The target is a dual specificity protein phosphatase from Prosthecobacter sp.

Target sequence: MTFITDTIAIGNCHDAEDLAVQEQAGIRSILCLNGLLSRFTAADCGVEALTSYHFRDGSGNDPRLFERAVSLVGKYSQQHPKLLVHCHAGKSRSVMVVASHLVRQHGWDLPQALEFIRARRPEIMAPQLLLAVWDVNNEGKIA

Starting nanobody, numbered sequentially: QVQLQESGGGLVQAGGSLRLSCAASGNTLSRGIFGWYRQAPGKEREFVAAILSRGPAAYADSVKGRFTISRDNAKNTVYLQMNSLKPEDTAVYYCASDLDYYWGQGTQVTVSS

Every structure and every change in binding described here is computed, not measured.

## Round 1: positions 32 and 56

In the binder's CDR1, the backbone of G32 hydrogen-bonds to target E17, while P56 in CDR2 rests against target D44. Are G32→R and P56→A together harmful or helpful to the complex?

Helpful, by prediction, and both enter the working design. R32 hydrogen-bonds to target H14, and A56 keeps the D44 contact. A positive charge may suit this acidic neighborhood, though neither mutation can be credited alone. The gain comes even as binder S53 loses its hydrogen bonds to E17 and binder D98 moves near that like charge.

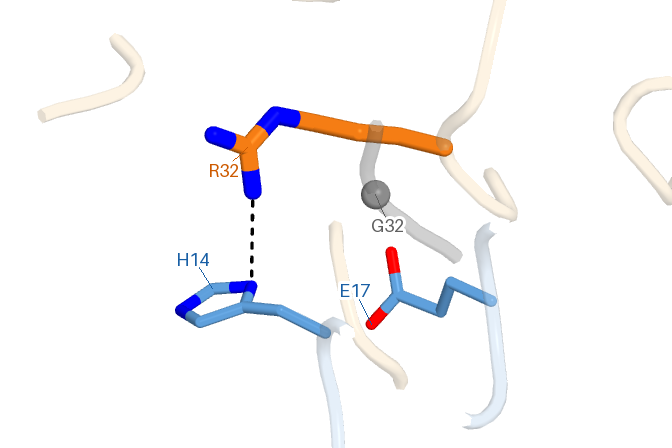
G32→R near target H14 and E17, with the old side chain gray, the new one orange and target residues blue. Here and below, any dashes link polar atoms that lie close in one sampled model; only those that persist from model to model count as bonds in the text.

## Round 2: positions 32 and 53

Binder R32 hydrogen-bonds to target H14, and S53 in CDR2 only grazes target E17 and L19. If R32→Y and S53→N were the only differences, would binding stay the same?

No, it is predicted to fall sharply, and the model finds no reliable pose. Losing the charge or crowding position 53 could be responsible.

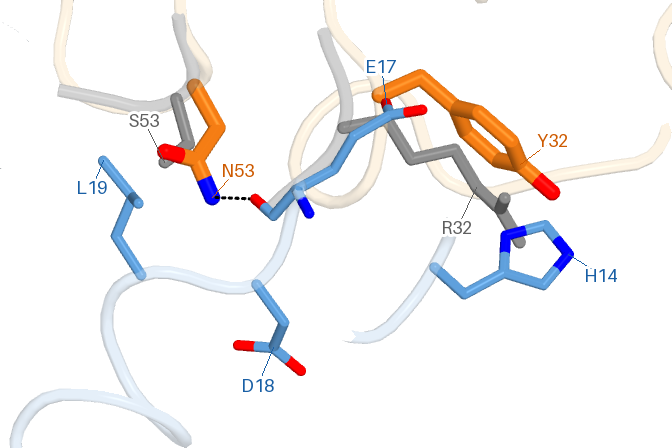
R32→Y and S53→N near target H14, E17, D18 and L19.

## Round 3: position 57

A57 in the binder's CDR2 just brushes target F40. Would you estimate that A57→D strengthens, weakens or preserves binding?

Weakens, by this prediction. D57 brushes F40 too, so the contacts offer no explanation. A negative charge may be unwelcome near an aromatic ring and target D44.

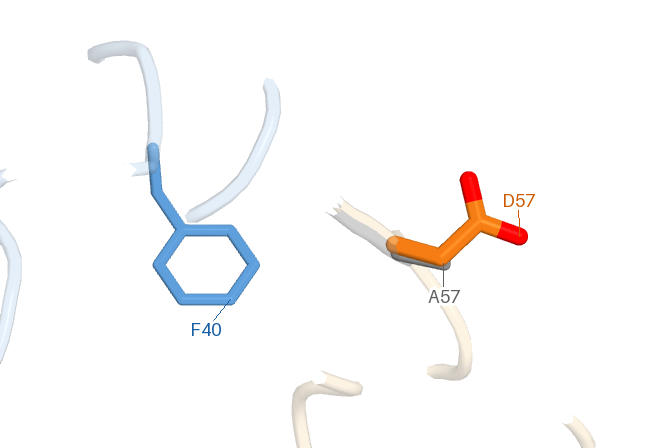
A57→D beside target F40.

## Round 4: positions 54 and 101

Binder R54 in CDR2 lies against target L19 and forms a salt bridge with target E23. Y101 in CDR3 has no lasting contact. Honestly, are R54→K and Y101→K bad news?

Yes, predicted binding suffers badly, and no dependable pose emerges. Keeping a positive charge at 54 is not enough to protect this pair, but either lysine could be at fault.

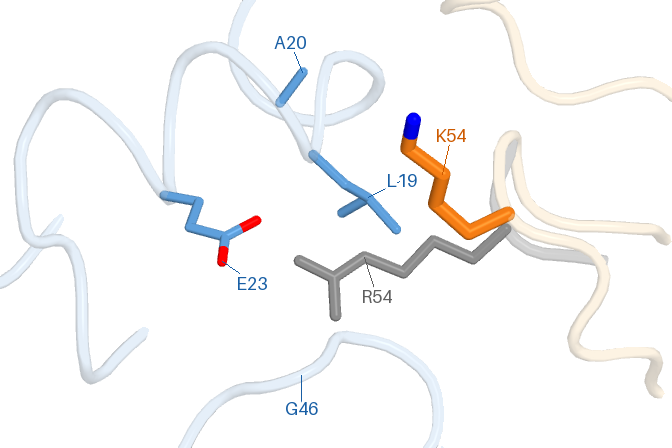
R54→K, overlaid on the earlier design's pose, near target L19, A20, E23 and G46.

## Round 5: position 54

Binder R54 still touches target L19 and pairs with E23. True or false: R54→N would favor binding.

True, the model predicts, and N54 joins the working design. It keeps the L19 contact and hydrogen-bonds to the backbone of target D44. The salt bridge goes, as does binder R32's bond to target H14. A short polar side chain probably fits here better than a long, flexible one, and exposed salt bridges often contribute little.

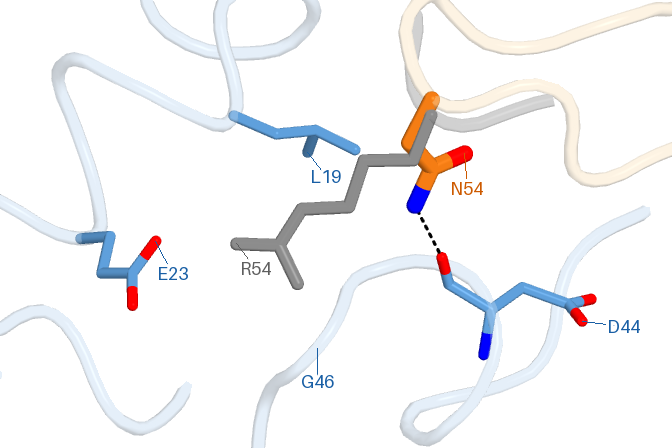
R54→N among target L19, E23, D44 and G46.

## Round 6: positions 33 and 50

Binder I33 in CDR1 packs against target E17 and L36, and its backbone hydrogen-bonds to E17. A50 in CDR2 meets target F40. Do I33→F and A50→N harm or help the complex?

They harm it, in the prediction. F33 keeps those contacts and adds target L37, and N50 still meets F40, but binder L52 loses target C45. The larger side chains may displace their neighbors, or asparagine may be too polar beside F40.

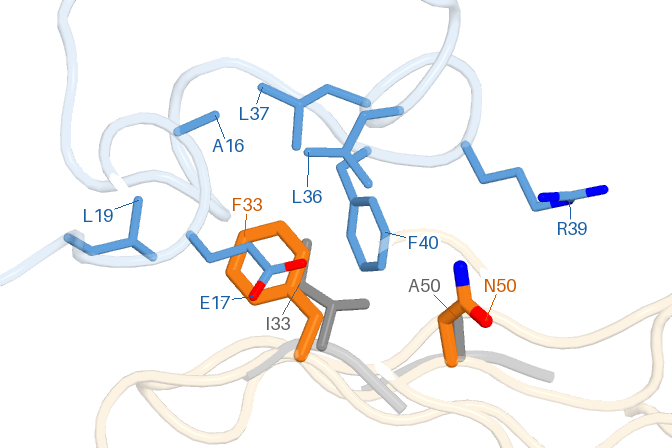
I33→F and A50→N near target E17, L36, L37 and F40.

## Round 7: positions 32 and 33

Binder R32 now leans on target E17, while I33 contacts both E17 and L36. With only R32→N and I33→N changed, would binding remain the same?

No, a large decrease is predicted. N33 hydrogen-bonds to E17's side chain and backbone but leaves L36, and N32 holds nothing steadily. Binder Y101 gains target H14, while binder L52 loses target D44 and C45, and S53 its bond to E17's backbone. The new hydrogen bonds apparently cannot repay these losses.

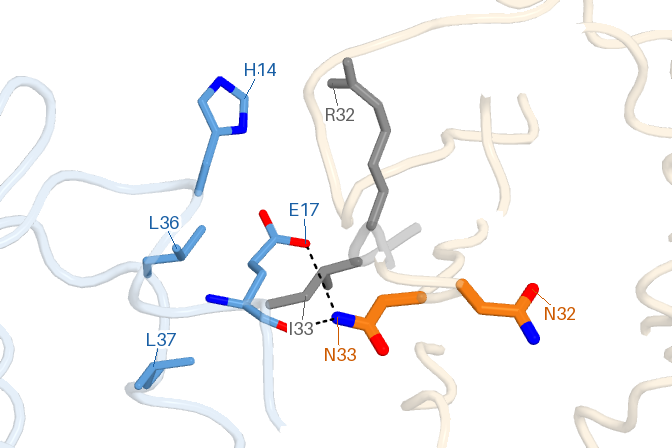
R32→N and I33→N near target H14, E17, L36 and L37.

## Round 8: position 58

A58 in the binder's CDR2 sits against target R39 and F40. What is your best guess for A58→Y: stronger, weaker or unchanged binding?

Much weaker, by the computed estimate. Y58 touches only R39, binder A50 loses F40, and binder L52 loses target L19. The ring probably props apart surfaces that alanine allows to meet.

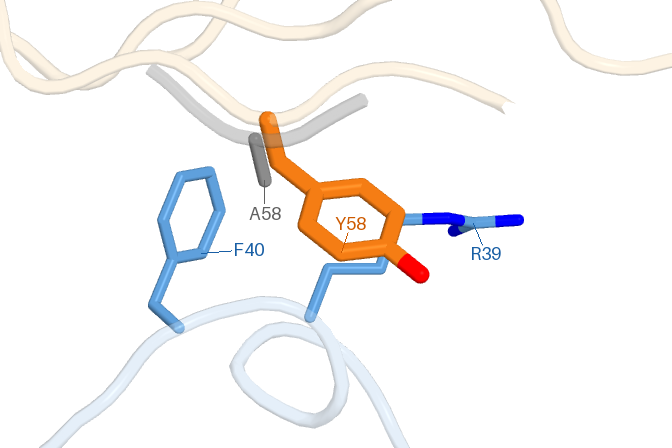
A58→Y beside target R39 and F40.

## Round 9: positions 54 and 56

Binder N54 touches target L19 and hydrogen-bonds to the backbone of target D44, the residue A56 rests on. Do N54→T and A56→V spell trouble?

No, the predicted effect is about neutral, and the working design stays. T54 loses the hydrogen bond and only skims L19, while V56 keeps the D44 contact. Either that bond is dispensable or valine compensates.

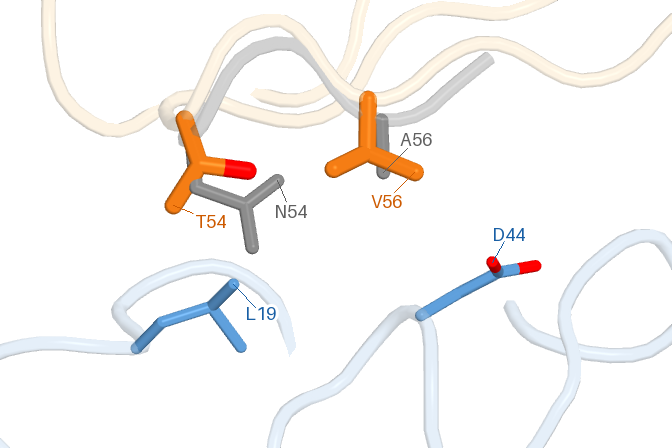
N54→T and A56→V near target L19 and D44.

## Round 10: positions 52 and 101

L52 in the binder's CDR2 nestles among target L19, F40, D44 and C45, while Y101 scarcely reaches target H88. True or false: L52→F with Y101→H would favor binding.

False; predicted binding is far worse, with no trustworthy pose. The ring may be too large for leucine's niche, although H101 is not cleared.

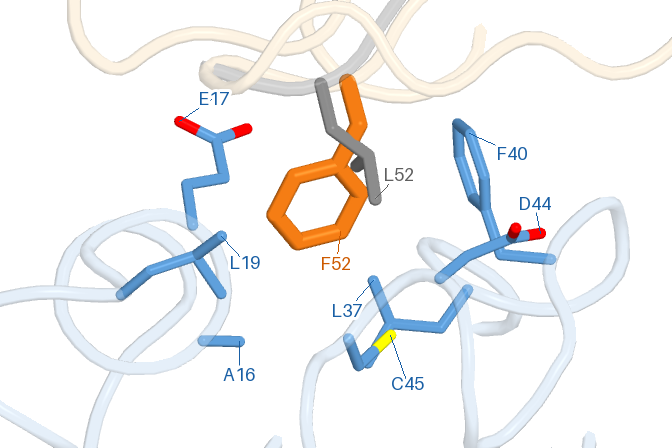
L52→F among target L19, F40, D44 and C45.

## Round 11: positions 52 and 53

Binder L52 occupies that same niche, and S53 hydrogen-bonds to the backbone of target E17. Are L52→A and S53→G harmful or helpful?

Very harmful, by prediction, and the model cannot place the binder with confidence. Alanine would likely leave a cavity, and glycine removes the hydroxyl while loosening the loop.

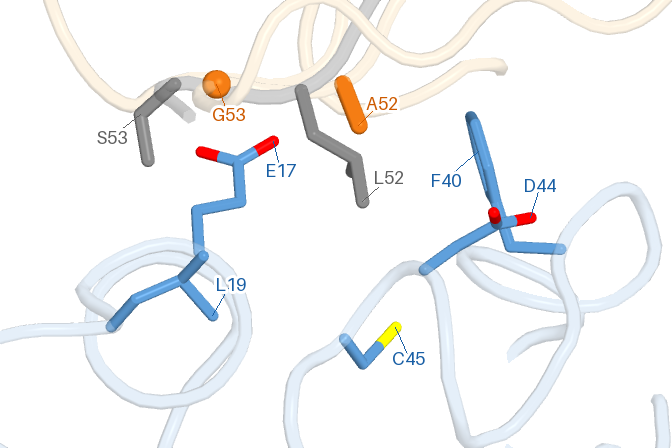
L52→A and S53→G near target E17, L19, F40, D44 and C45.

## Round 12: positions 56 and 99

Binder A56 contacts target D44, and L99 in CDR3 contacts target L36. If A56→L and L99→I were the only changes, would binding hold steady?

No, it is expected to drop steeply, and the pose becomes uncertain. Leucine may crowd D44, or isoleucine's branching near the backbone may disturb CDR3.

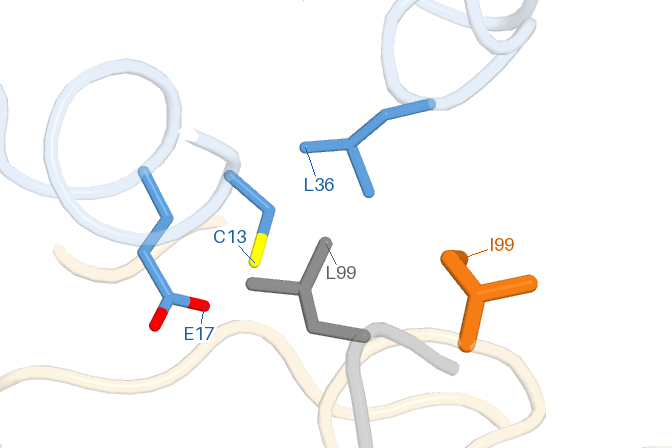
L99→I, overlaid on the earlier design's pose, near target C13, E17 and L36.

## Round 13: position 57

Binder A57 still makes only glancing contact with target F40. Do you expect A57→P to strengthen, weaken or preserve binding?

It roughly preserves it, by this prediction, and is not carried forward. P57 touches F40 just as lightly. Set beside D57, this suggests that charge matters more here than backbone flexibility.

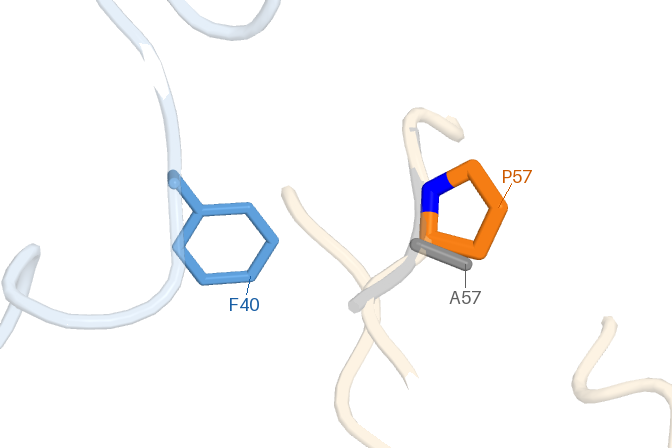
A57→P beside target F40.

## Round 14: positions 52 and 56

Binder L52 packs against target L19, F40, D44 and C45, with A56 also on D44. Frankly, are L52→S and A56→L bad news?

Yes, predicted binding suffers greatly, with no convincing pose. Serine would put a small polar group in a largely hydrophobic niche. L56 also featured in round 12, however, so it could share the blame.

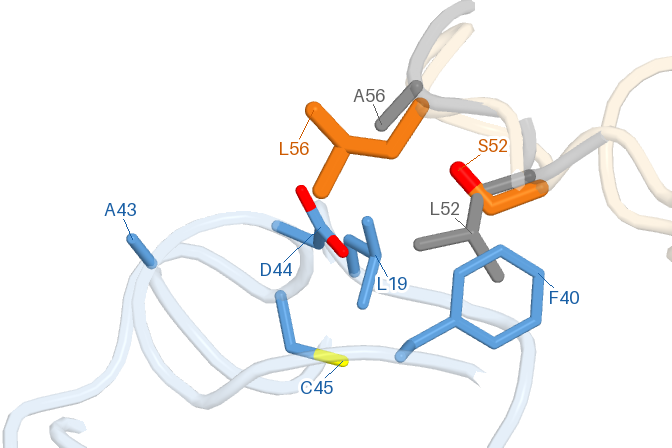
L52→S and A56→L, overlaid on the earlier design's pose, near target L19, F40, D44 and C45.

## Round 15: positions 53 and 54

Binder S53 and N54 hydrogen-bond to the target backbone at E17 and D44 respectively, and N54 also touches target L19. True or false: S53→Y with N54→H would favor binding.

False; the pair is predicted to weaken it. Both hydrogen bonds vanish: Y53 only grazes E17, and H54 keeps just L19, which binder L52 loses. Rings seem too bulky for this stretch of the loop.

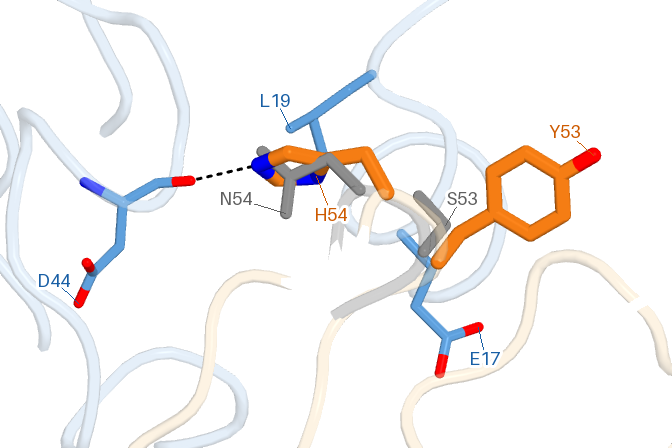
S53→Y and N54→H near target E17, L19 and D44.

## Round 16: positions 99 and 101

Binder L99 lies against target L36, and Y101 hardly touches target H88. Would L99→S and Y101→D harm or help the complex?

They help, by prediction, and both pass into the working design. S99 gives up L36 to contact target C13 and hydrogen-bond to target E17, while D101 finds no stable partner. The new hydrogen bond is a plausible cause, but the mutations are not tested separately.

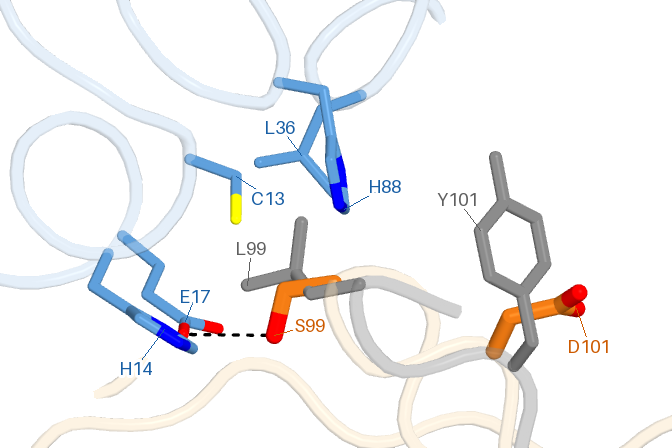
L99→S and Y101→D near target C13, H14, E17, L36 and H88.

## Round 17: position 54

Binder N54 retains its contact with target L19 and its bond to the backbone of D44. If N54→F were the only difference, would binding remain the same?

No, the model predicts a large decrease. F54 touches target L19 and A20 but cannot make the hydrogen bond. Since the pair containing T54 lost that bond harmlessly, bulk or lost polarity probably matters too.

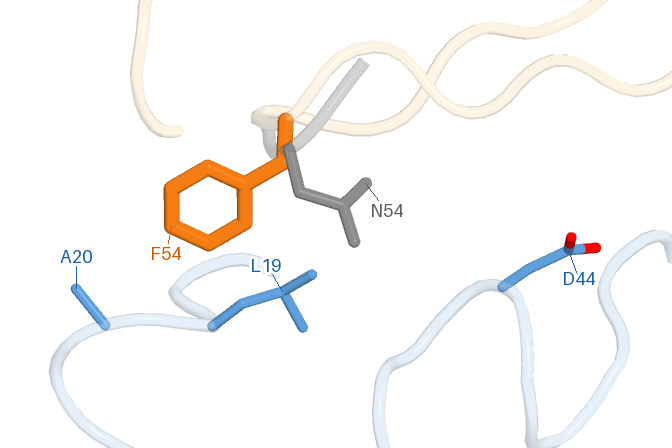
N54→F near target L19, A20 and D44.

## Round 18: positions 32 and 99

Binder R32 now packs on target E17 and forms a salt bridge with it. S99 hydrogen-bonds to E17 and touches target C13. By your estimate, do R32→K and S99→K strengthen, weaken or preserve binding?

They weaken it, by the computed estimate. K32 touches E17 without the salt bridge, K99 shifts to target G35 and L36, and binder D98 ends up near E17's like charge. Well-placed partners for E17 seem to count for more than added positive charge.

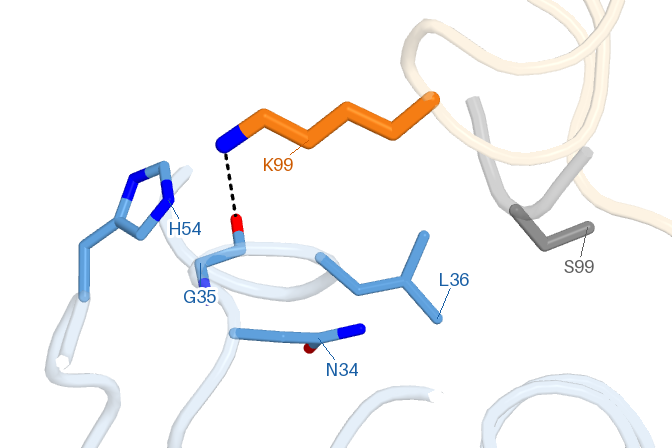
S99→K, with the old binder overlaid on the new pose, near target N34, G35, L36 and H54.

## The design and its target

The best design comes from round 16 and carries G32→R, R54→N, P56→A, L99→S and Y101→D. It is predicted to bind far better than the starting nanobody, with a confidently modelled interface.

Final sequence: QVQLQESGGGLVQAGGSLRLSCAASGNTLSRRIFGWYRQAPGKEREFVAAILSNGAAAYADSVKGRFTISRDNAKNTVYLQMNSLKPEDTAVYYCASDSDDYWGQGTQVTVSS

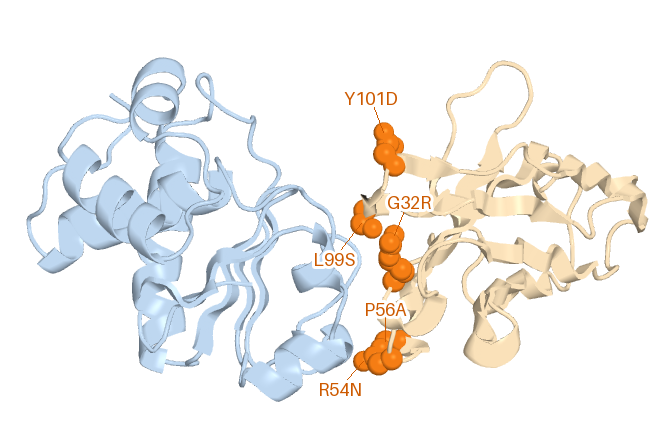
The whole final complex, with the target pale blue, the binder pale orange and side chains that differ from the start as orange spheres.

The predictions favor surrounding target E17 with polar partners: arginine at binder 32, serines at 53 and 99, and the backbone of I33. Binder R31 adds a salt bridge to target D18.

They also favor close, mostly hydrophobic packing alongside. Binder I33 covers target L36 and F40, L52 fits among target L19, F40, D44 and C45, and F47 meets target R39. Alanines at binder 50 and 58 appear to let F40 sit close. Near target D44, the model prefers a compact polar residue at binder 54, especially asparagine, and a small one at 56.

The clearest things to avoid, each predicted to hurt on its own, are tyrosine at binder 58, phenylalanine at 54 and aspartate at 57. Replacing binder R32, I33, L52 or S53, or putting leucine at 56, also looks unfavorable, although that evidence comes only from paired mutations.